# Fitting a minibinder to a DUF1318 protein

A surface that mixes greasy side chains with arginines sets a binder two tasks: cover the hydrocarbon, and accommodate the charges beside it. The helical face of this DUF1318 domain-containing protein from Sphingomonas is such a surface.

The target's sequence: MRRALLLAAGAVALLAGPAPAQNSPVIAAARLAGQVGERYDGFLGTVQPQGGIVRSATDGVNIRRRTLYARFAAQRGVSPAEVGITAGCTLLARVQVGEAYLLSDNVWRRRQPGESAPVPSYCTGG

The starting binder, 86 residues long: MLTPLDILLIRIATFQLIYSSLPDDFTTKDIEESAEILEKWKEELENISDDEVTEEEKKKVSKLIEKSFDLLEEGAKKLGKAYLNQ

Structure prediction before any mutation:
Amino acid sequence: MRRALLLAAGAVALLAGPAPAQNSPVIAAARLAGQVGERYDGFLGTVQPQGGIVRSATDGVNIRRRTLYARFAAQRGVSPAEVGITAGCTLLARVQVGEAYLLSDNVWRRRQPGESAPVPSYCTGG
Amino acid sequence: MLTPLDILLIRIATFQLIYSSLPDDFTTKDIEESAEILEKWKEELENISDDEVTEEEKKKVSKLIEKSFDLLEEGAKKLGKAYLNQ
Repeated sequence: MRRALLLAAGAVALLAGPAPAQNSPVIAAARLAGQVGERYDGFLGTVQPQGGIVRSATDGVNIRRRTLYARFAAQRGVSPAEVGITAGCTLLARVQVGEAYLLSDNVWRRRQPGESAPVPSYCTGG
Repeated sequence: MLTPLDILLIRIATFQLIYSSLPDDFTTKDIEESAEILEKWKEELENISDDEVTEEEKKKVSKLIEKSFDLLEEGAKKLGKAYLNQ
């Protein structure tokens, strides 16, 4: 087993290309309204069922994220779920006051004024 | 099983995904906080044992962290330009 995992530097190079869907005006407004939020598993979730443009935009975000997690997982020989949970640590660190988020207990919360970002204790380095 | 290097690479990749296009509400405070996080990741990289990650590998990952700083710098310039055009 001494061969031959590709170095992770190559895996990061596969992120080429723009990702405007991550921060589109629809997503920004939906975050402010508490309609979407970051999940612990690295995907954007809808707090309640959504249709139309909010659902479509959320799906677009998650297609990009799923692609990233799957490519990294394949190159490093790890599970896509583990990659997503680790990426979730970084994503949850960016949750702003008033925004919704979902942790592993599957309870939607909103970050309150005075609270730190909702980074779980298993996340190191944020 | 994720190694310390895997964790750093996932963070860097996620950072680059998020910051390839700045959110409309991104502030100078957000840039400063993000730069602090990138500095912390540089320290974490340097602290990984040379037995786990060679110096050549650390050099490659350090370049990815520098690219992430470049994304922040571009964002800071766009914020400064947008601010001046108000």

Structures and outcomes here are all computed, with no affinity measured.

At the start, the binder's first helix lays Ile10 against the target's Phe72, Val83, Thr86 and Ala87, and Thr14 against its Ala87, Thr90 and Leu91. The loop after that helix passes the target's Asn23. Each design makes a few replacements in the best binder so far.

## The first helix and its neighboring loops

If the binder takes glutamine in place of Asp6, methionine in place of Arg11 and phenylalanine in place of Leu22, its complex is predicted to form far less readily. No reliable arrangement of the two proteins emerges. Asp6 had a salt bridge to the target's Arg76, Arg11 hydrogen-bonded to its Thr124, and Leu22 had no lasting contact. Removing two polar anchors together is a plausible cause.

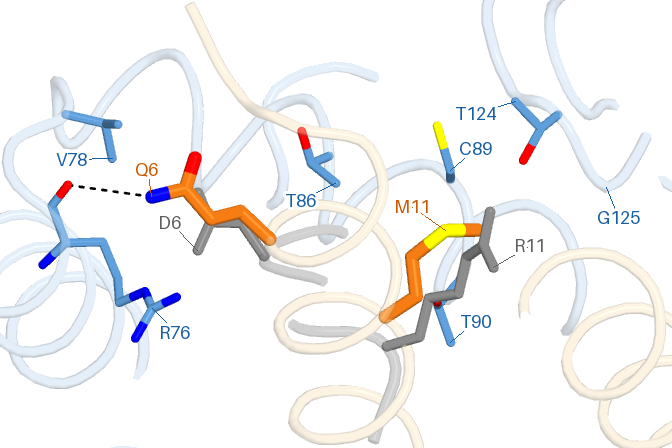
Glutamine for Asp6 and methionine for Arg11 near the target's Arg76 and Thr124, with old side chains gray, new ones orange and target residues blue. Here and below, any dashes link polar atoms that lie close in one sampled model; the text counts only contacts that most of the models share.

Serine in place of Leu17, asparagine in place of Pro23 and phenylalanine in place of Asp24 give a design that greatly underperforms the start in prediction. Serine loses the leucine's contact with the target's Gln22, asparagine only grazes its Ser24, and phenylalanine finds no partner. Backbone hydrogen bonds from the binder's Ile18 and Ser21 to the target's Asn23 also vanish, perhaps because proline helped shape the loop.

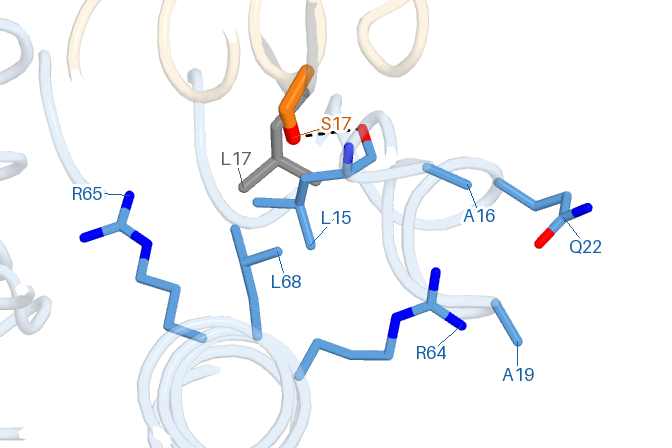
Serine for Leu17, with the target's Gln22, Arg64, Arg65 and Leu68.

With leucine in place of Ile7, phenylalanine in place of Leu9 and lysine in place of Glu33, predicted binding strength seems far lower. Positions 7 and 9 still meet the target's Thr86 and Phe72 respectively, and position 33 stays uninvolved. The binder settles differently, trading one hydrogen bond for another, but the contacts leave so large a drop unexplained.

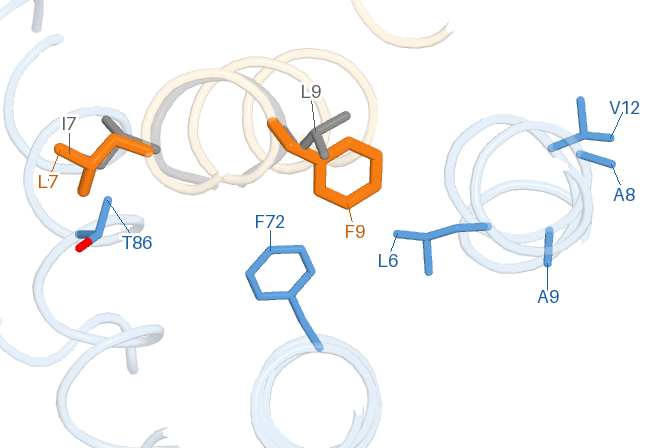
Leucine for Ile7 and phenylalanine for Leu9, with the target's Phe72 and Thr86.

Phenylalanine in place of Leu17, leucine in place of Asp30 and proline in place of Glu33 appear to compromise modelled binding severely. The ring actually reaches more of the target, adding Arg64 and Leu68 to Gln22, while Leu30 brushes the target's Arg94 and Gln96. Proline makes no contact, but it lacks a backbone NH and may disrupt the binder's second helix.

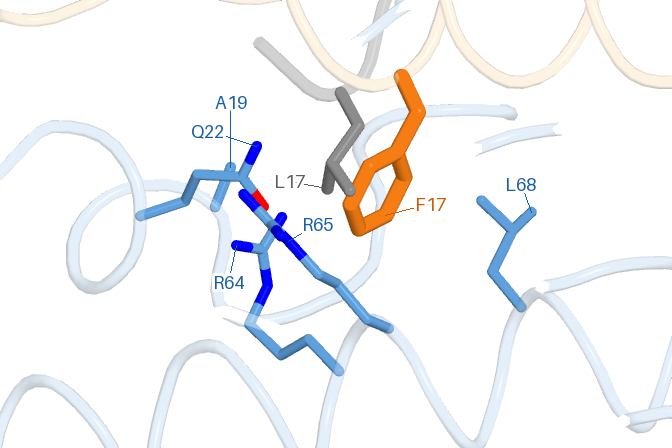
Phenylalanine for Leu17, with the target's Gln22, Arg64 and Leu68.

For phenylalanine in place of both Met1 and Pro23, the computed outcome is negative for binding. Phe1 hardly engages the target, and Phe23 lies against the target's Ser24 and Pro25, where proline had met Asn23. The repositioned binder loses hydrogen bonds from its Arg11 and Ile18, which the new ring contacts apparently fail to repay.

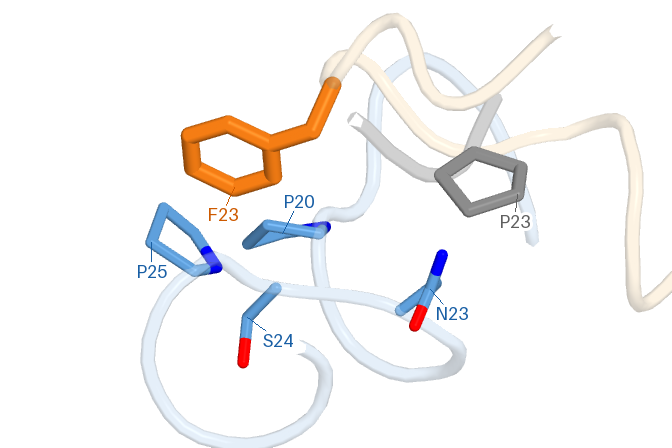
Phenylalanine for Pro23 near the target's Asn23, Ser24 and Pro25, with the old binder laid onto the new pose.

## Around the target's Leu91 and Arg94

If the binder receives isoleucine in place of Thr14, arginine in place of Asp30 and methionine in place of Leu71, the complex is expected to form more readily. Isoleucine keeps threonine's target neighbors, Ala87, Thr90 and Leu91, but offers hydrocarbon instead of a hydroxyl, which should suit that largely nonpolar patch. Arg30 now rests against the target's Arg94 despite their like charges, and Met71 makes no contact. The binder's Asp24 and Asp25 also engage the target. No single replacement can be credited, and all three carry forward.

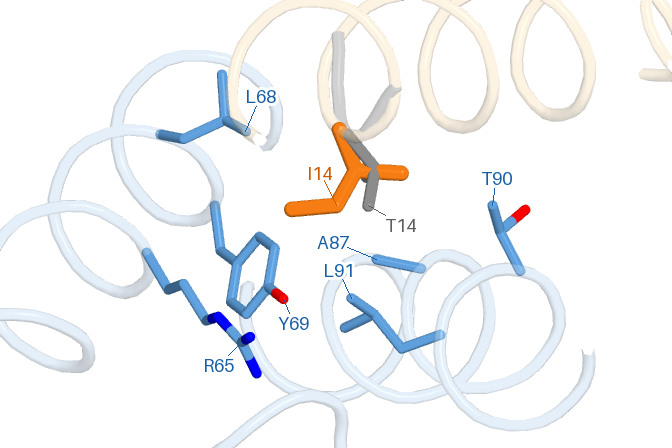
Isoleucine for Thr14, with the target's Ala87, Thr90 and Leu91.

A design with leucine in place of both Phe15 and Ile18, and glutamate in place of Lys60, outperforms the best design so far in prediction. Leu18 meets the target's Leu91 and Arg94 just as isoleucine did, Leu15 skims Arg94, and Glu60 stays clear. The gain may come from a new seating, in which the binder's Leu2 reaches the target's Thr86, Leu22 reaches its Ile27, and Arg11 regains a bond to its Thr124 backbone. These replacements are kept.

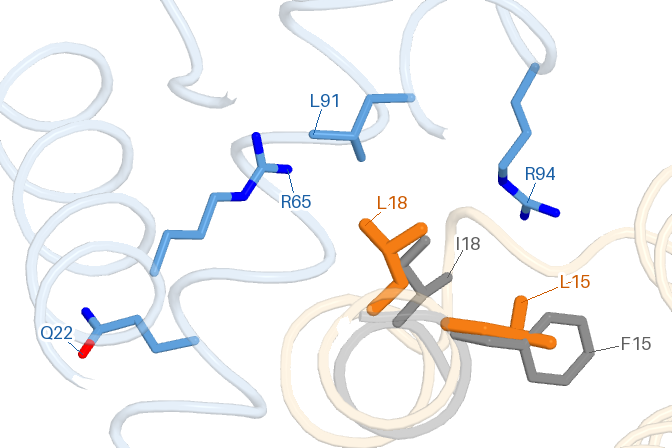
Leucine for Phe15 and Ile18, with the target's Leu91 and Arg94.

With alanine in place of Leu15 and glutamate in place of both Asp24 and Arg30, computed binding strength seems lower. Alanine gives up only a faint contact. Asp24, however, had been hydrogen-bonding to the target's Ser24 and touching its Pro25, and the longer glutamate does neither. Arg30 had a salt bridge to the target's Glu99, which Glu30 cannot make. Those losses may outweigh any relief from repulsion by the target's Arg31 and Arg94.

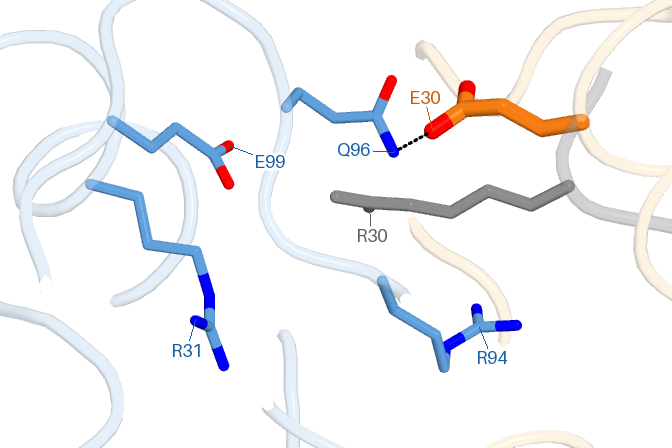
Glutamate for Arg30, with the target's Arg31, Arg94, Gln96 and Glu99.

## The central patch and its polar rim

Asparagine in place of Asp6, glutamine in place of Ile10 and phenylalanine in place of Glu60 appear to damage predicted binding badly. The modelling finds no trustworthy complex. Asparagine lacks the charge that paired with the target's Arg76, and glutamine brings a polar amide to the greasy spot among its Phe72, Val83 and Ala87. Either could be costly, whereas Glu60 had no target contact to lose.

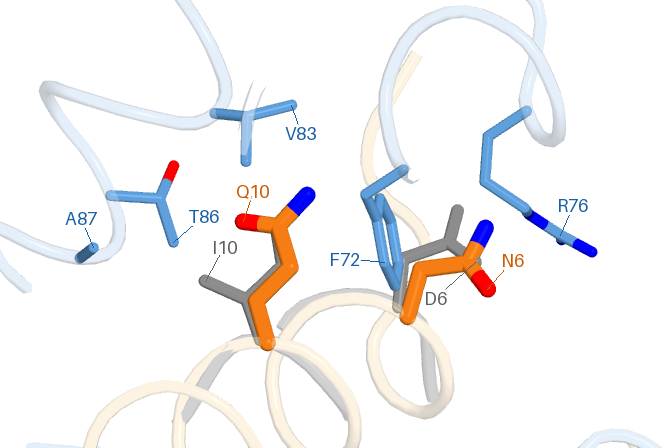
Asparagine for Asp6 and glutamine for Ile10, laid onto the earlier design's pose near the target's Phe72, Arg76 and Val83.

For lysine in place of Gln16, glutamate in place of Arg30 and arginine in place of Glu44, the computed outcome is strongly negative. Again the binder finds no dependable position. Gln16 and Glu44 had only glancing contacts, while Arg30 had its bridge to the target's Glu99. Glu30 did allow a complex earlier, so the two new positive charges may add to the trouble on this arginine-rich target.

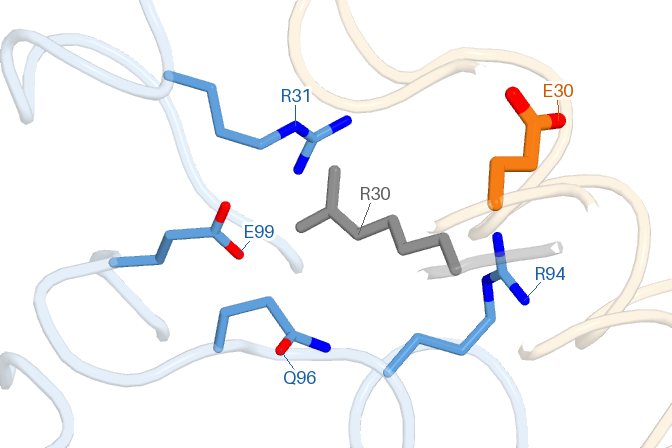
Glutamate for Arg30, laid onto the earlier design's pose near the target's Arg31, Arg94 and Glu99.

If the binder carries lysine in place of Asp24, threonine in place of Ser34 and arginine in place of Glu44, the complex is predicted to form much less readily. Lysine still touches the target's Pro25 but drops the hydrogen bonds to its Ser24, and threonine loses serine's bond to the target's Arg94. Arg44 gains one to the target's Gly125 backbone, seemingly too little compensation.

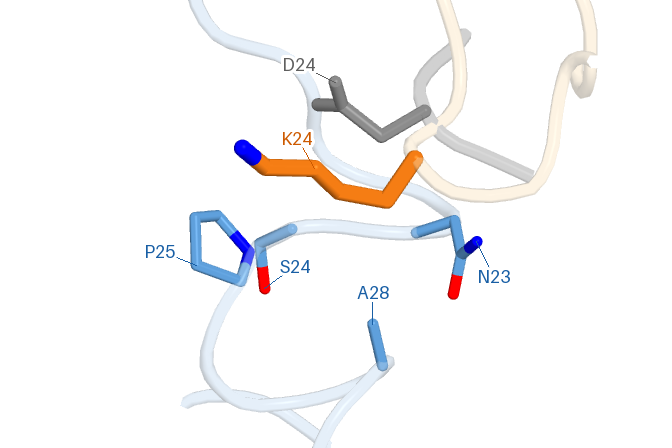
Lysine for Asp24, with the target's Ser24 and Pro25.

With phenylalanine in place of both Met1 and Leu2, and leucine in place of Arg11, the design falls far short of the best so far in prediction. It yields no credible complex. Met1 was marginal, but Leu2 had nestled against the target's Val78, Glu82 and Thr86, where a ring may fit poorly. Leucine at position 11 cannot supply arginine's hydrogen bond to the target's Thr124.

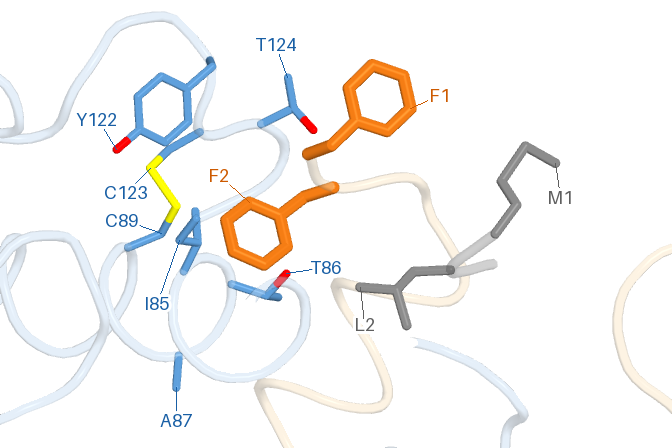
Phenylalanine for Met1 and Leu2, laid onto the earlier design's pose near the target's Ile85, Thr86 and Tyr122.

Given methionine in place of Asp6, glycine in place of Leu9 and threonine in place of Arg11, predicted binding strength seems much lower. The binder's placement is once more uncertain. The replacements remove the salt bridge to the target's Arg76, a side chain covering its Phe72 and the arginine that bonded to its Thr124. Glycine may also loosen the helix.

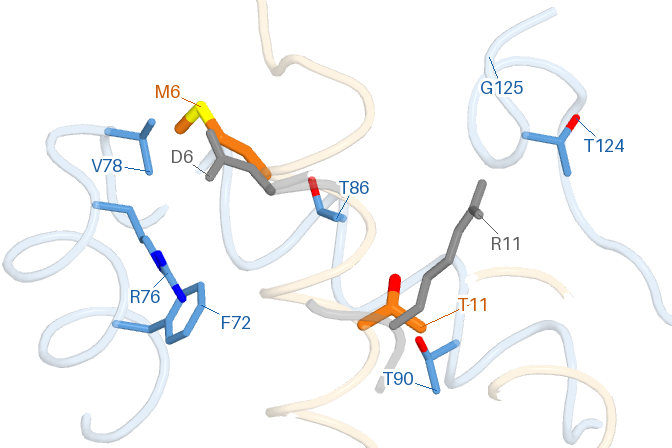
Methionine for Asp6 and threonine for Arg11, with the target's Phe72, Arg76 and Thr124.

Leucine in place of Ile14, glutamate in place of Arg30 and threonine in place of Ser34 appear to weaken modelled binding sharply. Leucine keeps the target's Ala87, Thr90 and Leu91 but misses Tyr69, which isoleucine had come to reach. The links from Arg30 to the target's Glu99 and from Ser34 to its Arg94 go too, so the isomer swap cannot be blamed alone.

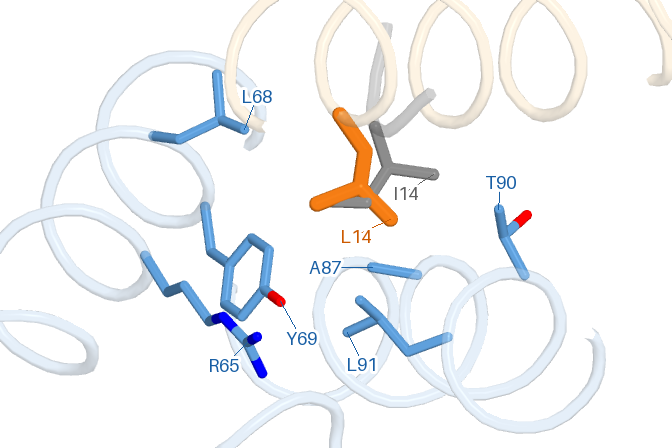
Leucine for Ile14, with the target's Tyr69, Ala87, Thr90 and Leu91.

## The two ends of the interface

For glutamate in place of both Leu9 and Asp25, the computed outcome is positive for binding. Glu9 stays against the target's Phe72 and adds a salt bridge to its Arg76. Glu25 keeps aspartate's bridge to the target's Arg31 while also lying along that residue and Ala28. Glutamate's two methylenes probably let it cover surface and deliver a charge at once. Both replacements carry forward, their separate shares unknown.

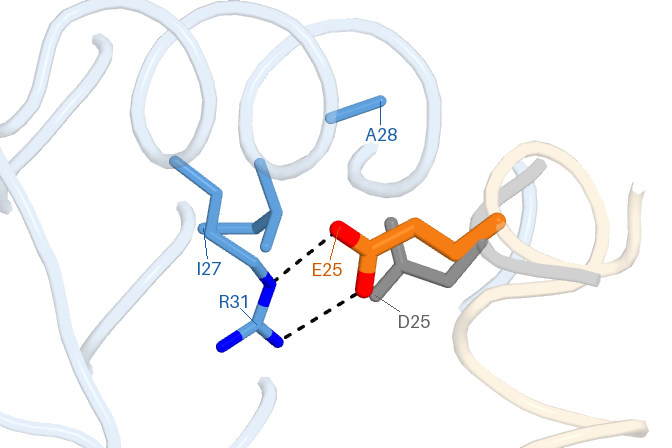
Glutamate for Asp25, with the target's Ile27, Ala28 and Arg31.

If the binder has alanine in place of Arg11 and histidine in place of Leu22, the complex is expected to form less readily. In the best design so far, Arg11 merely grazes the target's Thr90, and alanine does likewise. Leu22, though, sits against the target's Ser24, Ile27 and Val61, which the more polar histidine only skims. The binder's Asp24 also loses its backbone hydrogen bond, so a loosened loop seems the likelier cause.

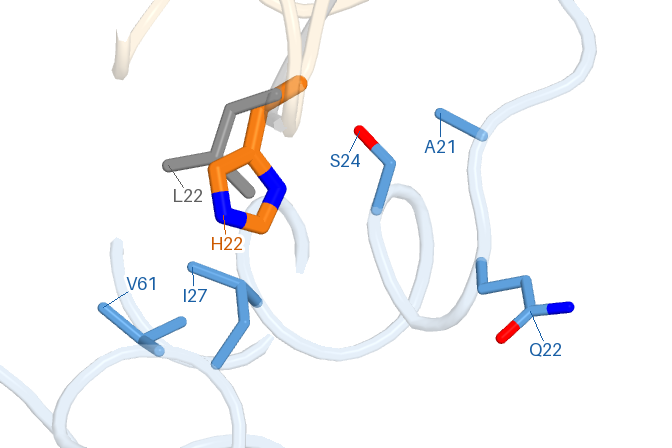
Histidine for Leu22 near the target's Ser24, Ile27 and Val61, with the old binder laid onto the new pose.

Asparagine in place of Glu25, threonine in place of Arg30 and glutamate in place of Asp50 leave the design far behind the best so far in prediction. Neutral asparagine forfeits the bridge to the target's Arg31. Arg30 had been hydrogen-bonding to the target's Arg94 backbone and leaning on its Gln96, while the shorter threonine scarcely reaches Arg94. Position 50 stays off the interface, which points toward the other two.

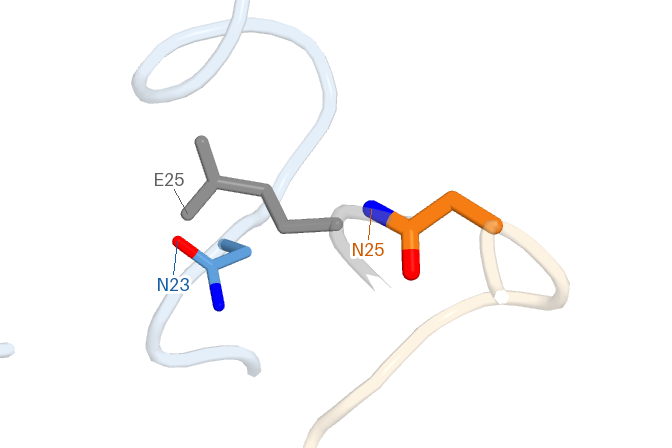
Asparagine for Glu25 near the target's Asn23, with the old binder laid onto the new pose.

With threonine in place of Pro23 and leucine in place of Asp24, computed binding strength seems far lower. Both old residues held the target's Ser24, proline by close contact and aspartate also by hydrogen bonds. Their successors only brush the target around Pro25. The binder's Ile14 and Leu17 lose contacts too, suggesting that this loop helps seat the helix.

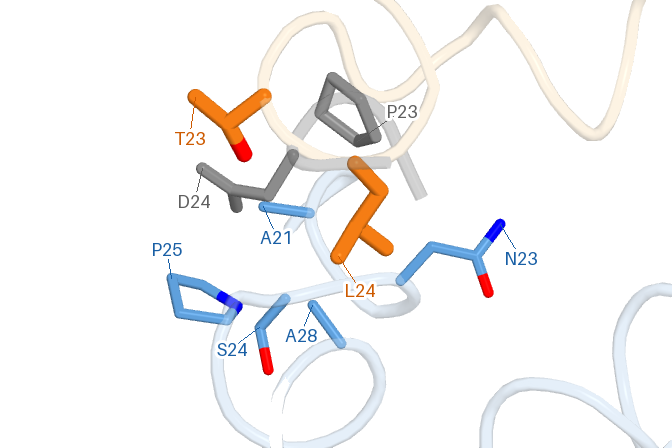
Threonine for Pro23 and leucine for Asp24, with the target's Ser24, Pro25 and Ala28.

Alanine in place of Leu2, valine in place of Leu18 and asparagine in place of Ser21 appear to cut predicted binding steeply. Alanine retains only a faint touch on the target's Val78 and Glu82, and valine on its Leu91 and Arg94. Position 21 is marginal either way. Shorter side chains at both ends of the helix probably leave it poorly supported.

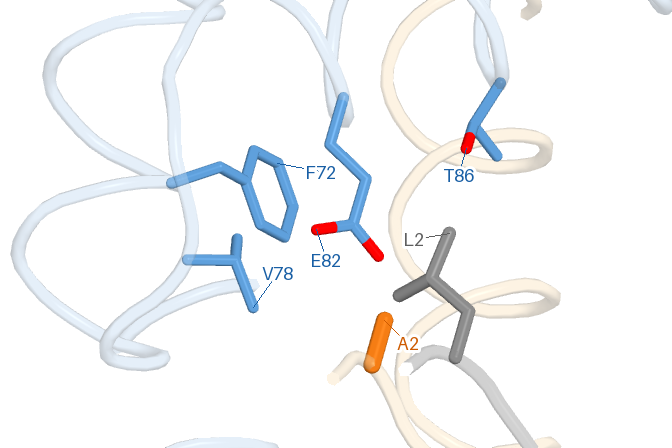
Alanine for Leu2, with the target's Val78, Glu82 and Thr86.

## What this target wants

The best design overall is the one that introduced Glu9 and Glu25, and it also inherits Ile14, Leu15, Leu18, Arg30, Glu60 and Met71. It is predicted to bind far better than the start, with a confidently modelled interface.

Its sequence: MLTPLDILEIRIAILQLLYSSLPDEFTTKRIEESAEILEKWKEELENISDDEVTEEEKKEVSKLIEKSFDMLEEGAKKLGKAYLNQ

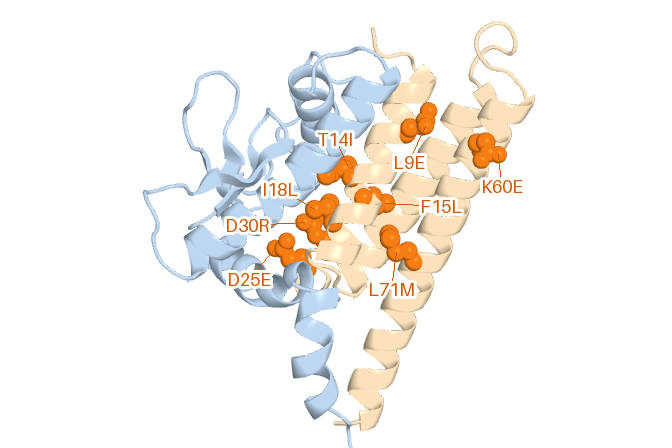
The whole final complex, with the target pale blue, the binder pale orange and side chains that differ from the start as orange spheres.

The replacements came in groups, so the lessons for individual positions are inferences. The predictions favor an aliphatic stripe on the binder. Ile10 and Ile14 cover the target's patch from Phe72 to Leu91, Leu17 meets its Leu68, and Leu18 its Leu91. Leu2 and Leu22 extend the stripe to the target's Val78 at one end and its Ile27 and Val61 at the other.

Around that stripe, they favor acids that reach the target's arginines: Asp6 and Glu9 for Arg76, and Glu25 for Arg31. Yet an arginine nearby does not always call for an acid. Beside the target's Arg94, the preferred binder residues are the hydrogen-bonding Arg30 and Ser34. In the loop, the predictions favor Pro23 and the short Asp24 against the target's Ser24.

They disfavor designs that neutralize Asp6, shorten the stripe's leucines, put polar groups at positions 10, 17 or 22, or reverse the charge at position 30. Every design that replaces Pro23, Asp24 or Arg11 also loses ground, though Arg11 has little final contact to explain it. Extra bulk offers no shortcut either, since no design that introduces a phenylalanine improves predicted binding.